Side-chain changes in a minibinder against the HigB toxin

A phenylalanine lies on a strand of the target, its aromatic ring keeping company with an isoleucine, a tyrosine and several positively charged side chains. The target is the mRNA interferase toxin of the HigB-HigA toxin-antitoxin system from Gammaproteobacteria, and the binder is a helical minibinder of 90 residues. Every structure and every shift in binding described here was predicted, not measured.

Target sequence: MHVIAKEAFERAIRQFPHDKTALLATYRALKESEYPTPETLKQTFASLDNFRFRHKWWVINIGGNNLRLIAYINFVNKRVFVKHIVTHTEYDKLNAYYRRHAQ

Starting binder sequence: SREQIMELMEEYADYFLQIDPEFKRLFRELKDAVRRGDRRRQRELASQMVAIMRRYRFPDDDEEEIERESRALLRYLIRLAIRLARIEDQ

In silico complex, binder last:
Amino acid sequence: MHVIAKEAFERAIRQFPHDKTALLATYRALKESEYPTPETLKQTFASLDNFRFRHKWWVINIGGNNLRLIAYINFVNKRVFVKHIVTHTEYDKLNAYYRRHAQ
Amino acid sequence: SREQIMELMEEYADYFLQIDPEFKRLFRELKDAVRRGDRRRQRELASQMVAIMRRYRFPDDDEEEIERESRALLRYLIRLAIRLARIEDQ
């Protein structure tokens, strides 16, 4: 998949150095493979779930329960747009925000 | 296909409008240039927005693909600004 952008992962590594290995592994798995469907992506990322307040937004756990990746994913064009990489606490705040501003 | 290219341009625009404050500011100015009929300024602003998108590309990306996407995004941004300026003025 084309991952837009690696900079989001680099910032996350600087912010969350204890999760560096998990962040790099997630980035490499997204970049180095193509996932034609959500089902194929879920085979690699078992935590994959819809982000229900935005169409084509997905959530993946990074570092067990430490971090959440929120991304817009186009499986046809093979693009992953990284929206957020945050703690589960910040994820709860973002979830509330997007619920109030649902599309 | 053409539909896939247009969807991709929409996805790029939506993404950068969310995550990049300068891209958002330039788009506001692009809509204003559309309202004034200032076509030279429209192209200048759209080109600056495309330059922001190119900053997020990796060195190992296909340069031909980057150039194709840059041209498509420039046209898409001007069309989007025309559409949204018209809707907002209703």
């Amino acid at each position: 998949m084309h991952v837009i952008a690696k900079e989001a992962f680099e910032r996350a590594i600087r912010q969350f150095p204890h999760d560096k290995t998990a962040l790099l592994a997630t980035y490499r798995a997204l970049k180095e493979s193509e996932y034609p469907t959500p089902e194929t992506l879920k085979q690699t990322f078992a935590s994959l779930d819809n982000f229900r307040f935005r169409h084509k937004w997905w959530v993946i756990n990074i570092g067990g329960n430490n971090l959440r990746l929120i991304a817009y994913i186009n499986f046809v064009n093979k693009r992953v747009f990284v929206k957020h990489i945050v703690t589960h606490t910040e994820y709860d705040k973002l979830n509330a925000y997007y619920r109030r501003h649902a599309q | 296909s053409r539909e896939q290219i247009m969807e991709l341009m929409e996805e790029y625009a939506d993404y950068f409008l969310q995550i990049d404050p300068e891209f958002k500011r330039l788009f506001r100015e692009l809509k204003d240039a559309v309202r004034r009929g200032d076509r030279r300024r429209q192209r200048e602003l759209a080109s600056q927005m495309v330059a922001i998108m190119r900053r997020y590309r990796f060195p190992d990306d296909d340069e031909e693909e980057i150039e194709r996407e840059s041209r498509a995004l420039l046209r898409y941004l001007i069309r989007l600004a025309i559409r949204l300026a018209r809707i907002e003025d209703q």

At the start, the binder's first helix lay against the target's strands, with Glu11, Tyr12 and Tyr15 gathered around that phenylalanine, Phe81. Further contacts came from the third and fourth helices and from the loop holding binder Phe58. Each mutant was made from the incumbent, the best design up to that point, and compared with it.

For the Y15F/F58Y mutant, the predicted strength of binding shrank. Binder Tyr15 had rested against target Ile4, Phe81 and Val82 and hydrogen-bonded to the Val82 backbone, while binder Phe58 had touched target Lys6. The mutant could not be placed reliably on the target. Phenylalanine lacks the hydroxyl for that hydrogen bond, a plausible cost, but either change could have been responsible.

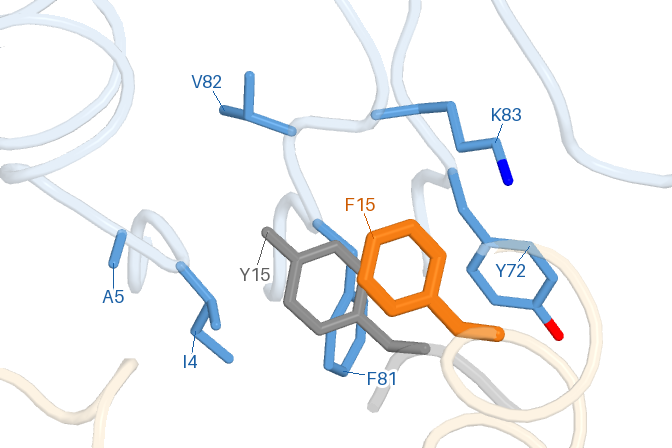
Y15F near target Ile4, Phe81 and Val82, with the old side chain in gray, the new one in orange and target residues in blue. Dashes in these pictures mark polar contacts in a single prediction; only those that persist from model to model count as bonds in the text.

The computed effect of E11D on binding was about neutral, and the starting design remained the incumbent. Like glutamate, the binder's Asp11 hydrogen-bonded to target Tyr72 and Asn74 and lay against Tyr72 and Phe81, giving up only its packing with Asn74. A carboxylate one carbon shorter apparently still reached the same partners.

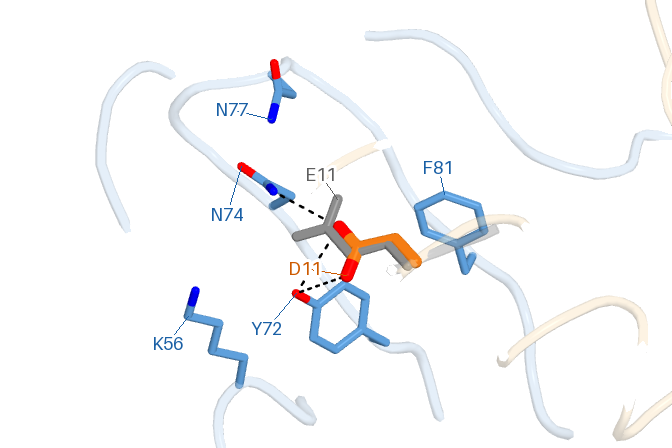
E11D beside target Tyr72, Asn74 and Phe81.

Computationally, the binder carrying E65D bound comparably to the incumbent, and the change was not kept. Shortening this fourth-helix side chain broke its salt bridge to target Arg79, and binder Phe58 also lost touch with target Lys6. The bridge may have been dispensable because binder Glu69 paired with the same arginine.

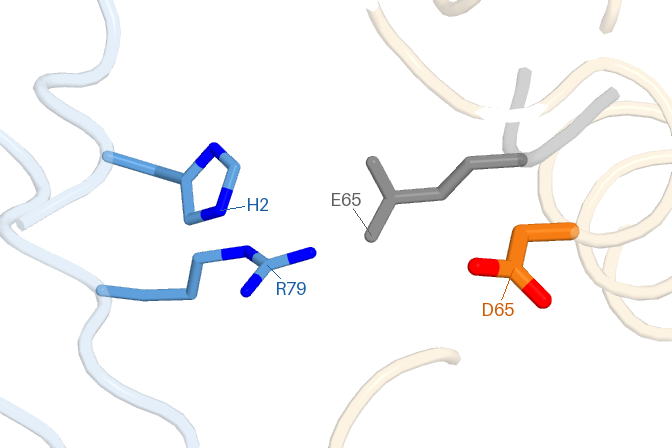
E65D with target His2 and Arg79.

The modelled interaction of the L8F mutant lost a great deal of strength against the incumbent. Leu8, in the binder's first helix, had leaned on target Arg79, and with phenylalanine there no dependable arrangement of the complex emerged. Both residues are hydrophobic, so the larger, rigid ring may simply have fitted the space poorly.

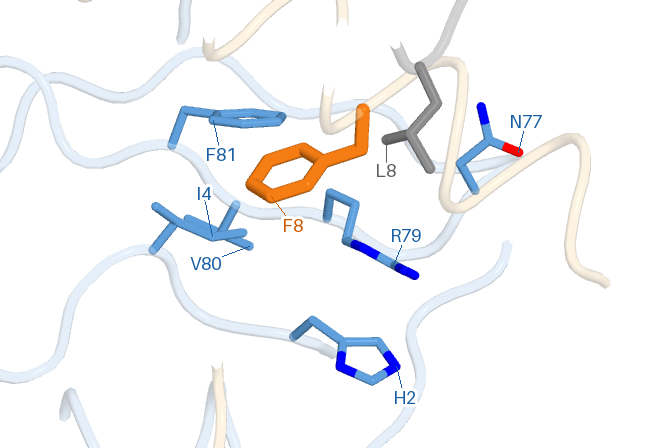
L8F laid onto the earlier design's pose, near target Asn77, Arg79 and Phe81.

With E11D/Y12R in the binder, the predicted verdict was much worse binding. Binder Tyr12 had sat against target Phe81, and the mutant's own contacts were uncertain. Since E11D alone had been neutral, suspicion fell on Y12R, which removed an aromatic ring and probably brought a positive charge close to target Arg79.

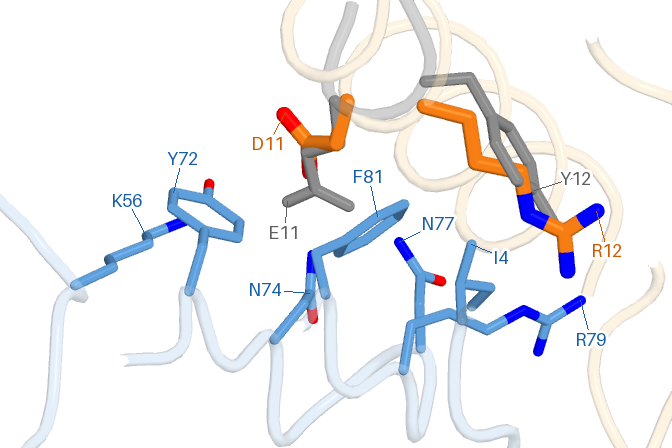
E11D/Y12R laid onto the earlier design's pose, among target Tyr72, Asn74, Arg79 and Phe81.

For the E11I mutant, computed binding strength fell sharply, and the binder found no well-defined position. Isoleucine's side chain cannot accept the hydrogen bonds that binder Glu11 had made with target Tyr72 and Asn74. Set beside the tolerated aspartate, this suggested that the polar tip mattered more here than the length of the side chain.

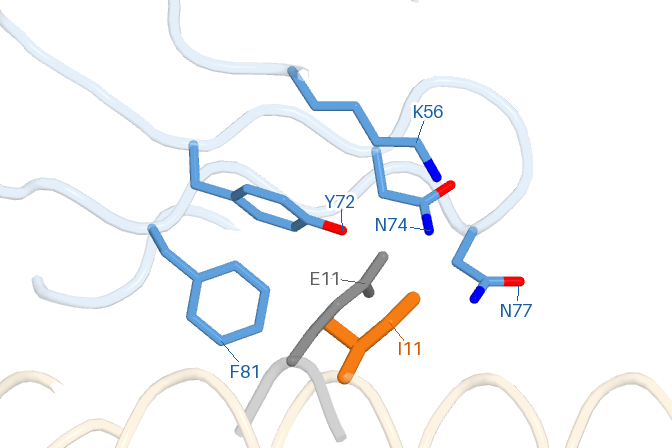
E11I facing target Tyr72, Asn74 and Phe81.

The predicted effect of E11K/Q18F on binding was strongly negative. Lysine reversed the charge that faced target Tyr72 and Asn74, while phenylalanine, further along the first helix, removed the amide through which binder Gln18 had hydrogen-bonded to target Lys83. No trustworthy structure resulted, and the costs of the two changes could not be separated.

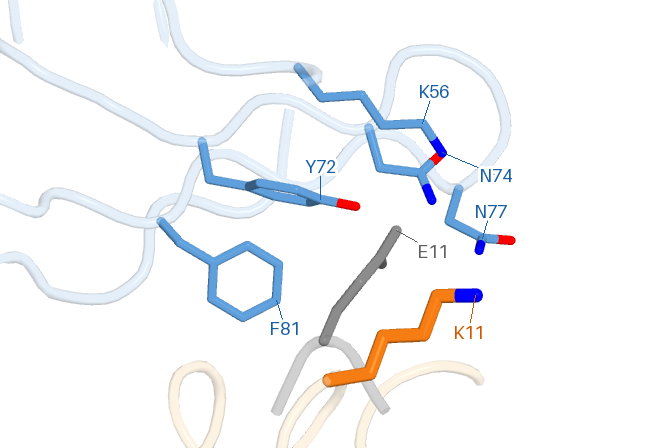
E11K laid onto the earlier design's pose, near target Lys56, Tyr72 and Asn74.

In the calculations, the binder carrying Y15V bound far less favorably than the incumbent, and its placement was unresolved. Valine is short, is a poor helix former and has no hydroxyl. It probably could neither cover target Ile4 and Phe81 as tyrosine had nor replace the hydrogen bond to the Val82 backbone.

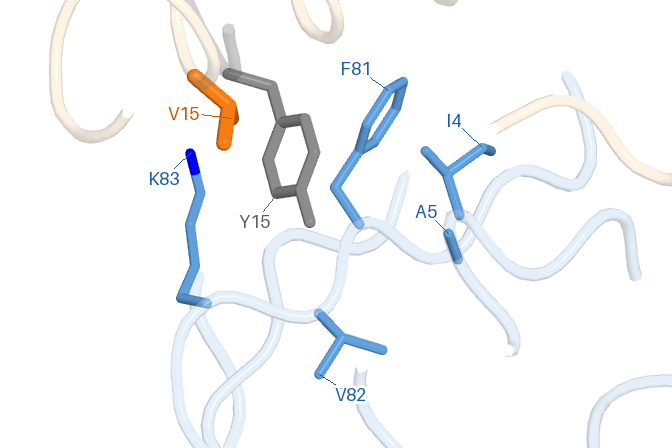
Y15V laid onto the earlier design's pose, by target Ile4, Phe81 and Val82.

The modelled interaction of the F58D mutant gained a great deal of strength, and this design became the incumbent. Where the binder's loop phenylalanine had touched target Lys6, aspartate hydrogen-bonded to target Tyr27 and lay against Lys31. Elsewhere, binder Asp61 gained a salt bridge to Lys31, and binder Glu65 a hydrogen bond to target His2. A small acid seemed to suit this polar, positively charged helical patch better than a hydrophobic ring did.

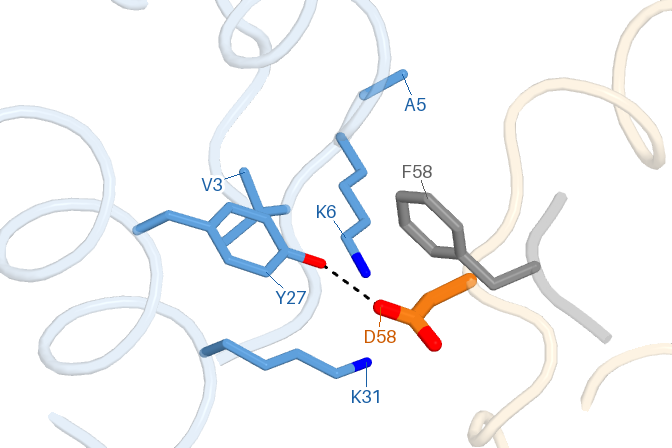
F58D among target Lys6, Tyr27 and Lys31.

With Y15L in the binder, predicted binding worsened. Leucine still met target Ile4 and Phe81, but no longer reached Val82 or Lys83 and made no backbone hydrogen bond. Binder Gln4 let go of target Val76 and Asn77, and binder Gln18 of Lys83. New packing by binder Leu8 on target Phe81 and binder Tyr56 on target Glu7 evidently did not compensate.

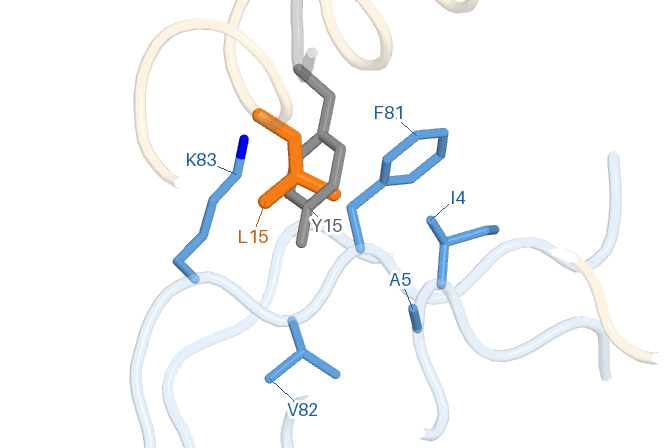
Y15L with target Ile4, Phe81, Val82 and Lys83.

For the L8Q/D58E mutant, the expected strength of binding dropped steeply. Glutamine put a polar amide where binder Leu8 had nestled against target Asn77 and Arg79, and glutamate lengthened the acid that had bonded to target Tyr27. Either could have spoiled the fit, and the complex was too uncertain to show which.

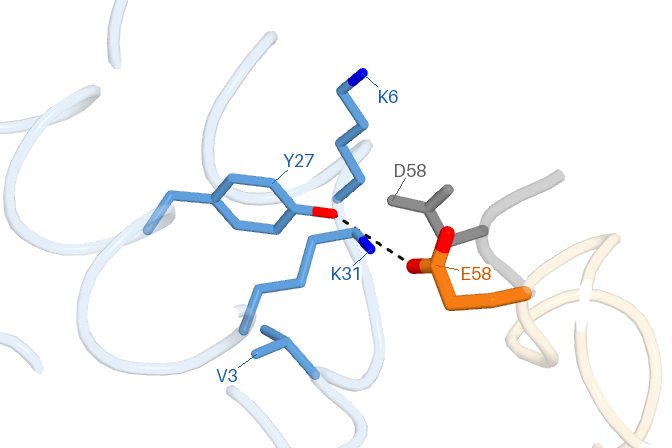
D58E beside target Tyr27 and Lys31.

The computed effect of D58H on binding was heavily negative. Histidine stayed against target Lys31 but lost the hydrogen bond to Tyr27. In the first helix, binder Gln4 parted from target Val76 and Asn77 and binder Glu11 lost its bond to target Tyr72, although binder Glu7 gained contacts with target Lys56 and Tyr72. As with phenylalanine, a ring seemed a poor substitute for a compact negative charge at position 58.

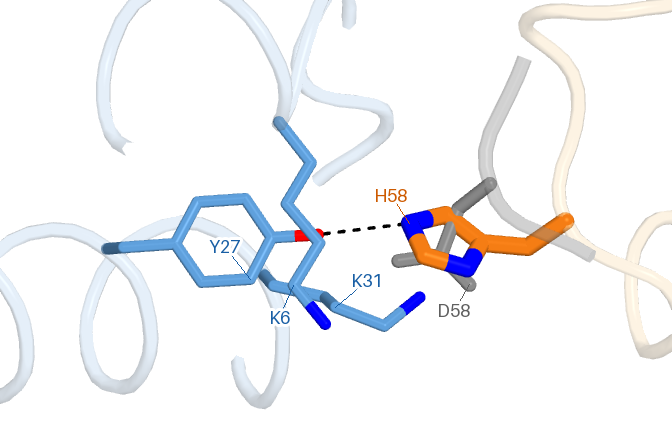
D58H near target Lys6, Tyr27 and Lys31.

Computationally, the binder carrying Q18D bound more favorably than the incumbent and replaced it, so Q18D was carried forward with F58D. The glutamine's hydrogen bond to target Lys83 became a salt bridge, and binder Asp58 also gained one with target Lys31. Offering the lysine a full negative charge in place of a neutral amide was the likely benefit.

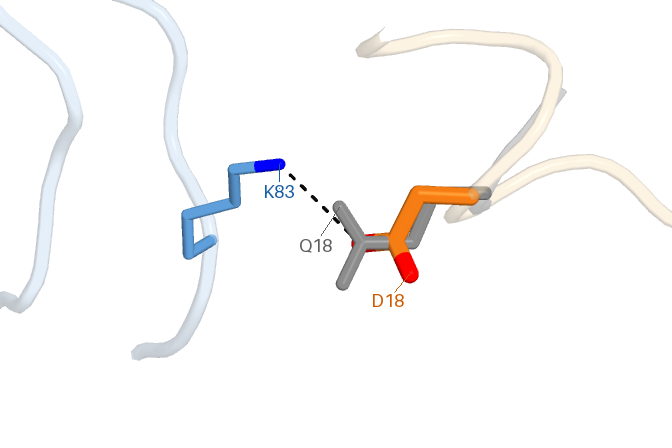
Q18D next to target Lys83.

The predicted interaction of the L8E mutant lost strength against the incumbent. Glutamate kept the packing with target Arg79 and added a salt bridge to it, and binder Tyr12 also settled against that arginine, but the contact with target Asn77 disappeared. These contacts did not readily explain the loss. Stripping water from a carboxylate may have cost more here than the ion pair returned.

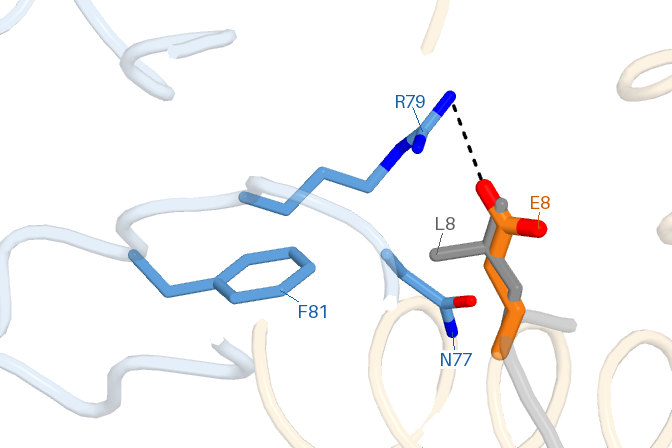
L8E with target Asn77, Arg79 and Phe81.

With L8K/D58A in the binder, the computed verdict was far weaker binding, with no clear bound arrangement. Lysine placed a positive charge where leucine had met target Arg79, and alanine removed the carboxylate that had engaged target Tyr27 and Lys31. Both changes looked unfavorable, but neither was tried alone.

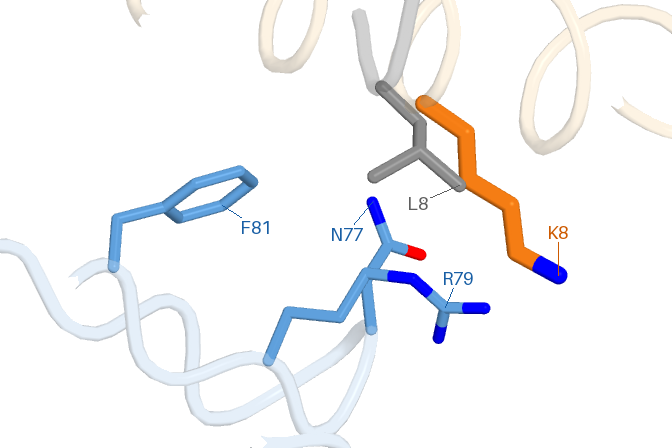
L8K near target Asn77, Arg79 and Phe81.

For Y15L, now made in the design carrying F58D/Q18D, predicted binding strength shrank greatly. Leucine touched target Ile4, Phe81 and Lys83 but again lost Val82 and its backbone hydrogen bond. Binder Leu8 slipped from target Asn77, and the salt bridge from binder Asp18 to Lys83 broke. Losing that bridge may explain why the same change cost more in this background.

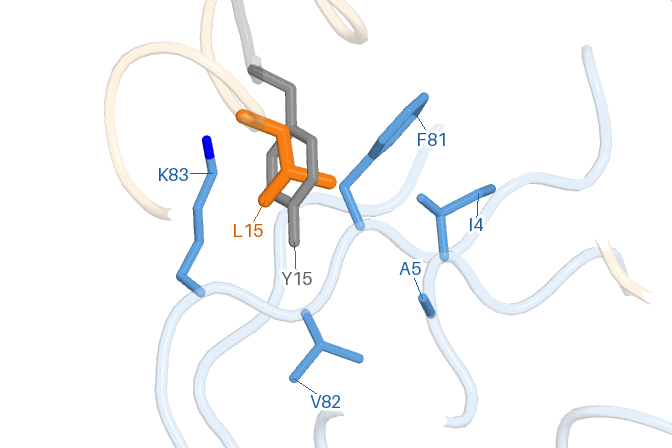
Y15L among target Ile4, Phe81, Val82 and Lys83.

The modelled effect of Y12D on binding was severely negative, and the mutant's position on the target was left in doubt. In the incumbent, binder Tyr12 had covered target Ile4 and Phe81 and hydrogen-bonded to Arg79. An acid might seem a good neighbor for arginine, but aspartate probably sacrificed the aromatic packing, a reading that also fitted the earlier mutant containing Y12R.

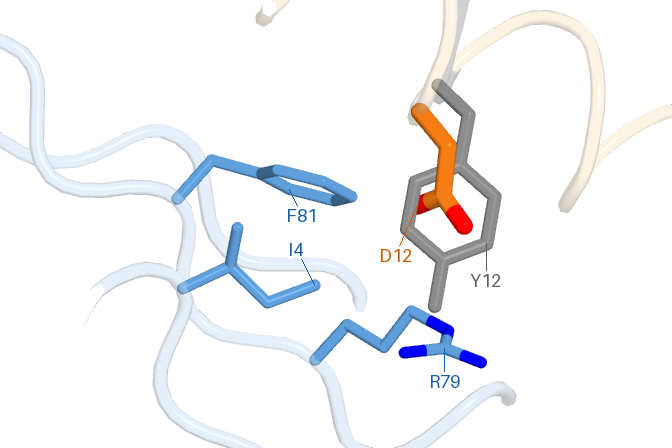
Y12D beside target Ile4, Arg79 and Phe81.

In the calculations, the binder carrying E11D/Y15H bound more favorably than the incumbent, and both changes were kept. Binder Asp11 preserved the hydrogen bonds to target Tyr72 and Asn74, and binder Glu7 gained one to Asn74. Binder His15 gave up target Ile4 and Val82, stayed against Phe81 and Lys83, and hydrogen-bonded to the lysine. E11D had been neutral in the starting design, which hinted at a role for histidine, but Y15H was never tried alone, so the gain belonged to the pair.

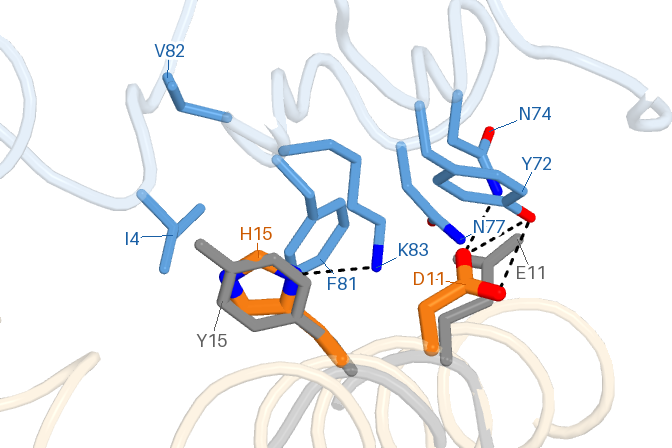
E11D/Y15H with target Tyr72, Asn74, Phe81 and Lys83.

The predicted interaction of the Q4T/H15I mutant lost much of the incumbent's strength. Binder Gln4, early in the first helix, had rested on target Val76 and made a backbone hydrogen bond with Asn77, whereas threonine only grazed Asn77. Binder Ile15 lay against target Tyr72, Phe81 and Lys83 without the hydrogen bond to the lysine. Binder Glu7 also lost its bond to target Asn74, while binder Tyr56 picked up target Ile4. Extra packing apparently could not replace the polar contacts, though neither change could be blamed alone.

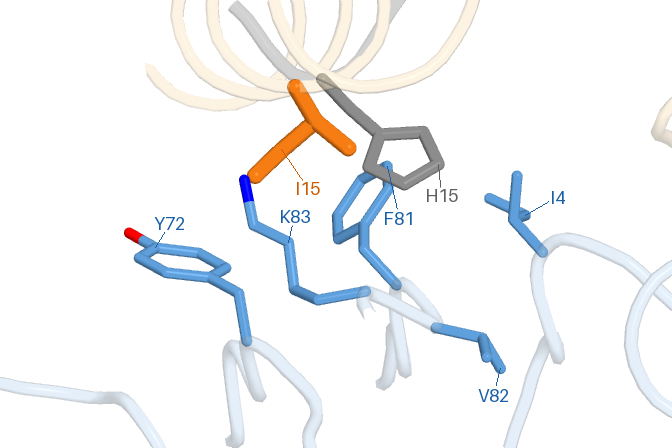
H15I near target Tyr72, Phe81 and Lys83.

The best design overall carried E11D/Y15H/Q18D/F58D. It was predicted to bind far better than the starting design, and its interface was modelled with confidence.

Final binder sequence: SREQIMELMEDYADHFLDIDPEFKRLFRELKDAVRRGDRRRQRELASQMVAIMRRYRDPDDDEEEIERESRALLRYLIRLAIRLARIEDQ

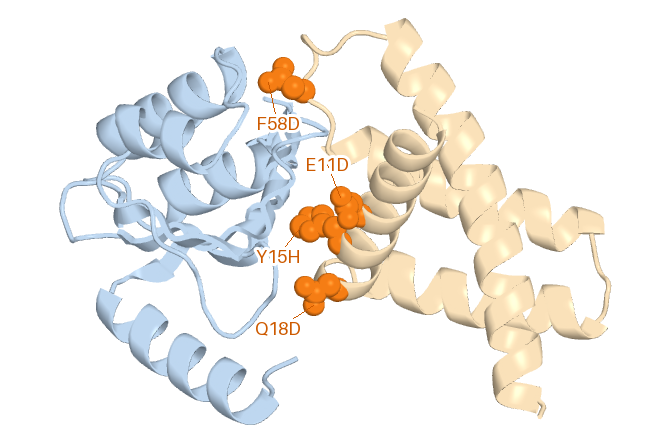
The whole final complex, with the target in pale blue, the binder in pale orange and the side chains that differ from the start as orange spheres.

Against this target, the predictions favored a helix that surrounded target Phe81 while satisfying the polar groups nearby. Binder position 8 did best with leucine against target Asn77 and Arg79, and position 12 with tyrosine over Ile4 and Phe81. Position 11 called for an acid, of either length, to bond with target Tyr72 and Asn74. Position 15 favored a ring that could also hydrogen-bond, either tyrosine or, alongside binder Asp11, histidine. Binder Gln4 held the target loop at Val76 and Asn77, though its worth was never isolated.

Around that core, the predictions favored aspartates facing the target's lysines: at binder position 18 for Lys83 and, with the largest gain, at position 58 for Lys31 and the nearby Tyr27. Binder position 65 tolerated a shorter acid in the starting design. The choices to avoid were purely hydrophobic side chains at binder positions 11 and 15, rings at 58, a charge at 12, and bulk or charge at 8, where even a new salt bridge came with weaker predicted binding.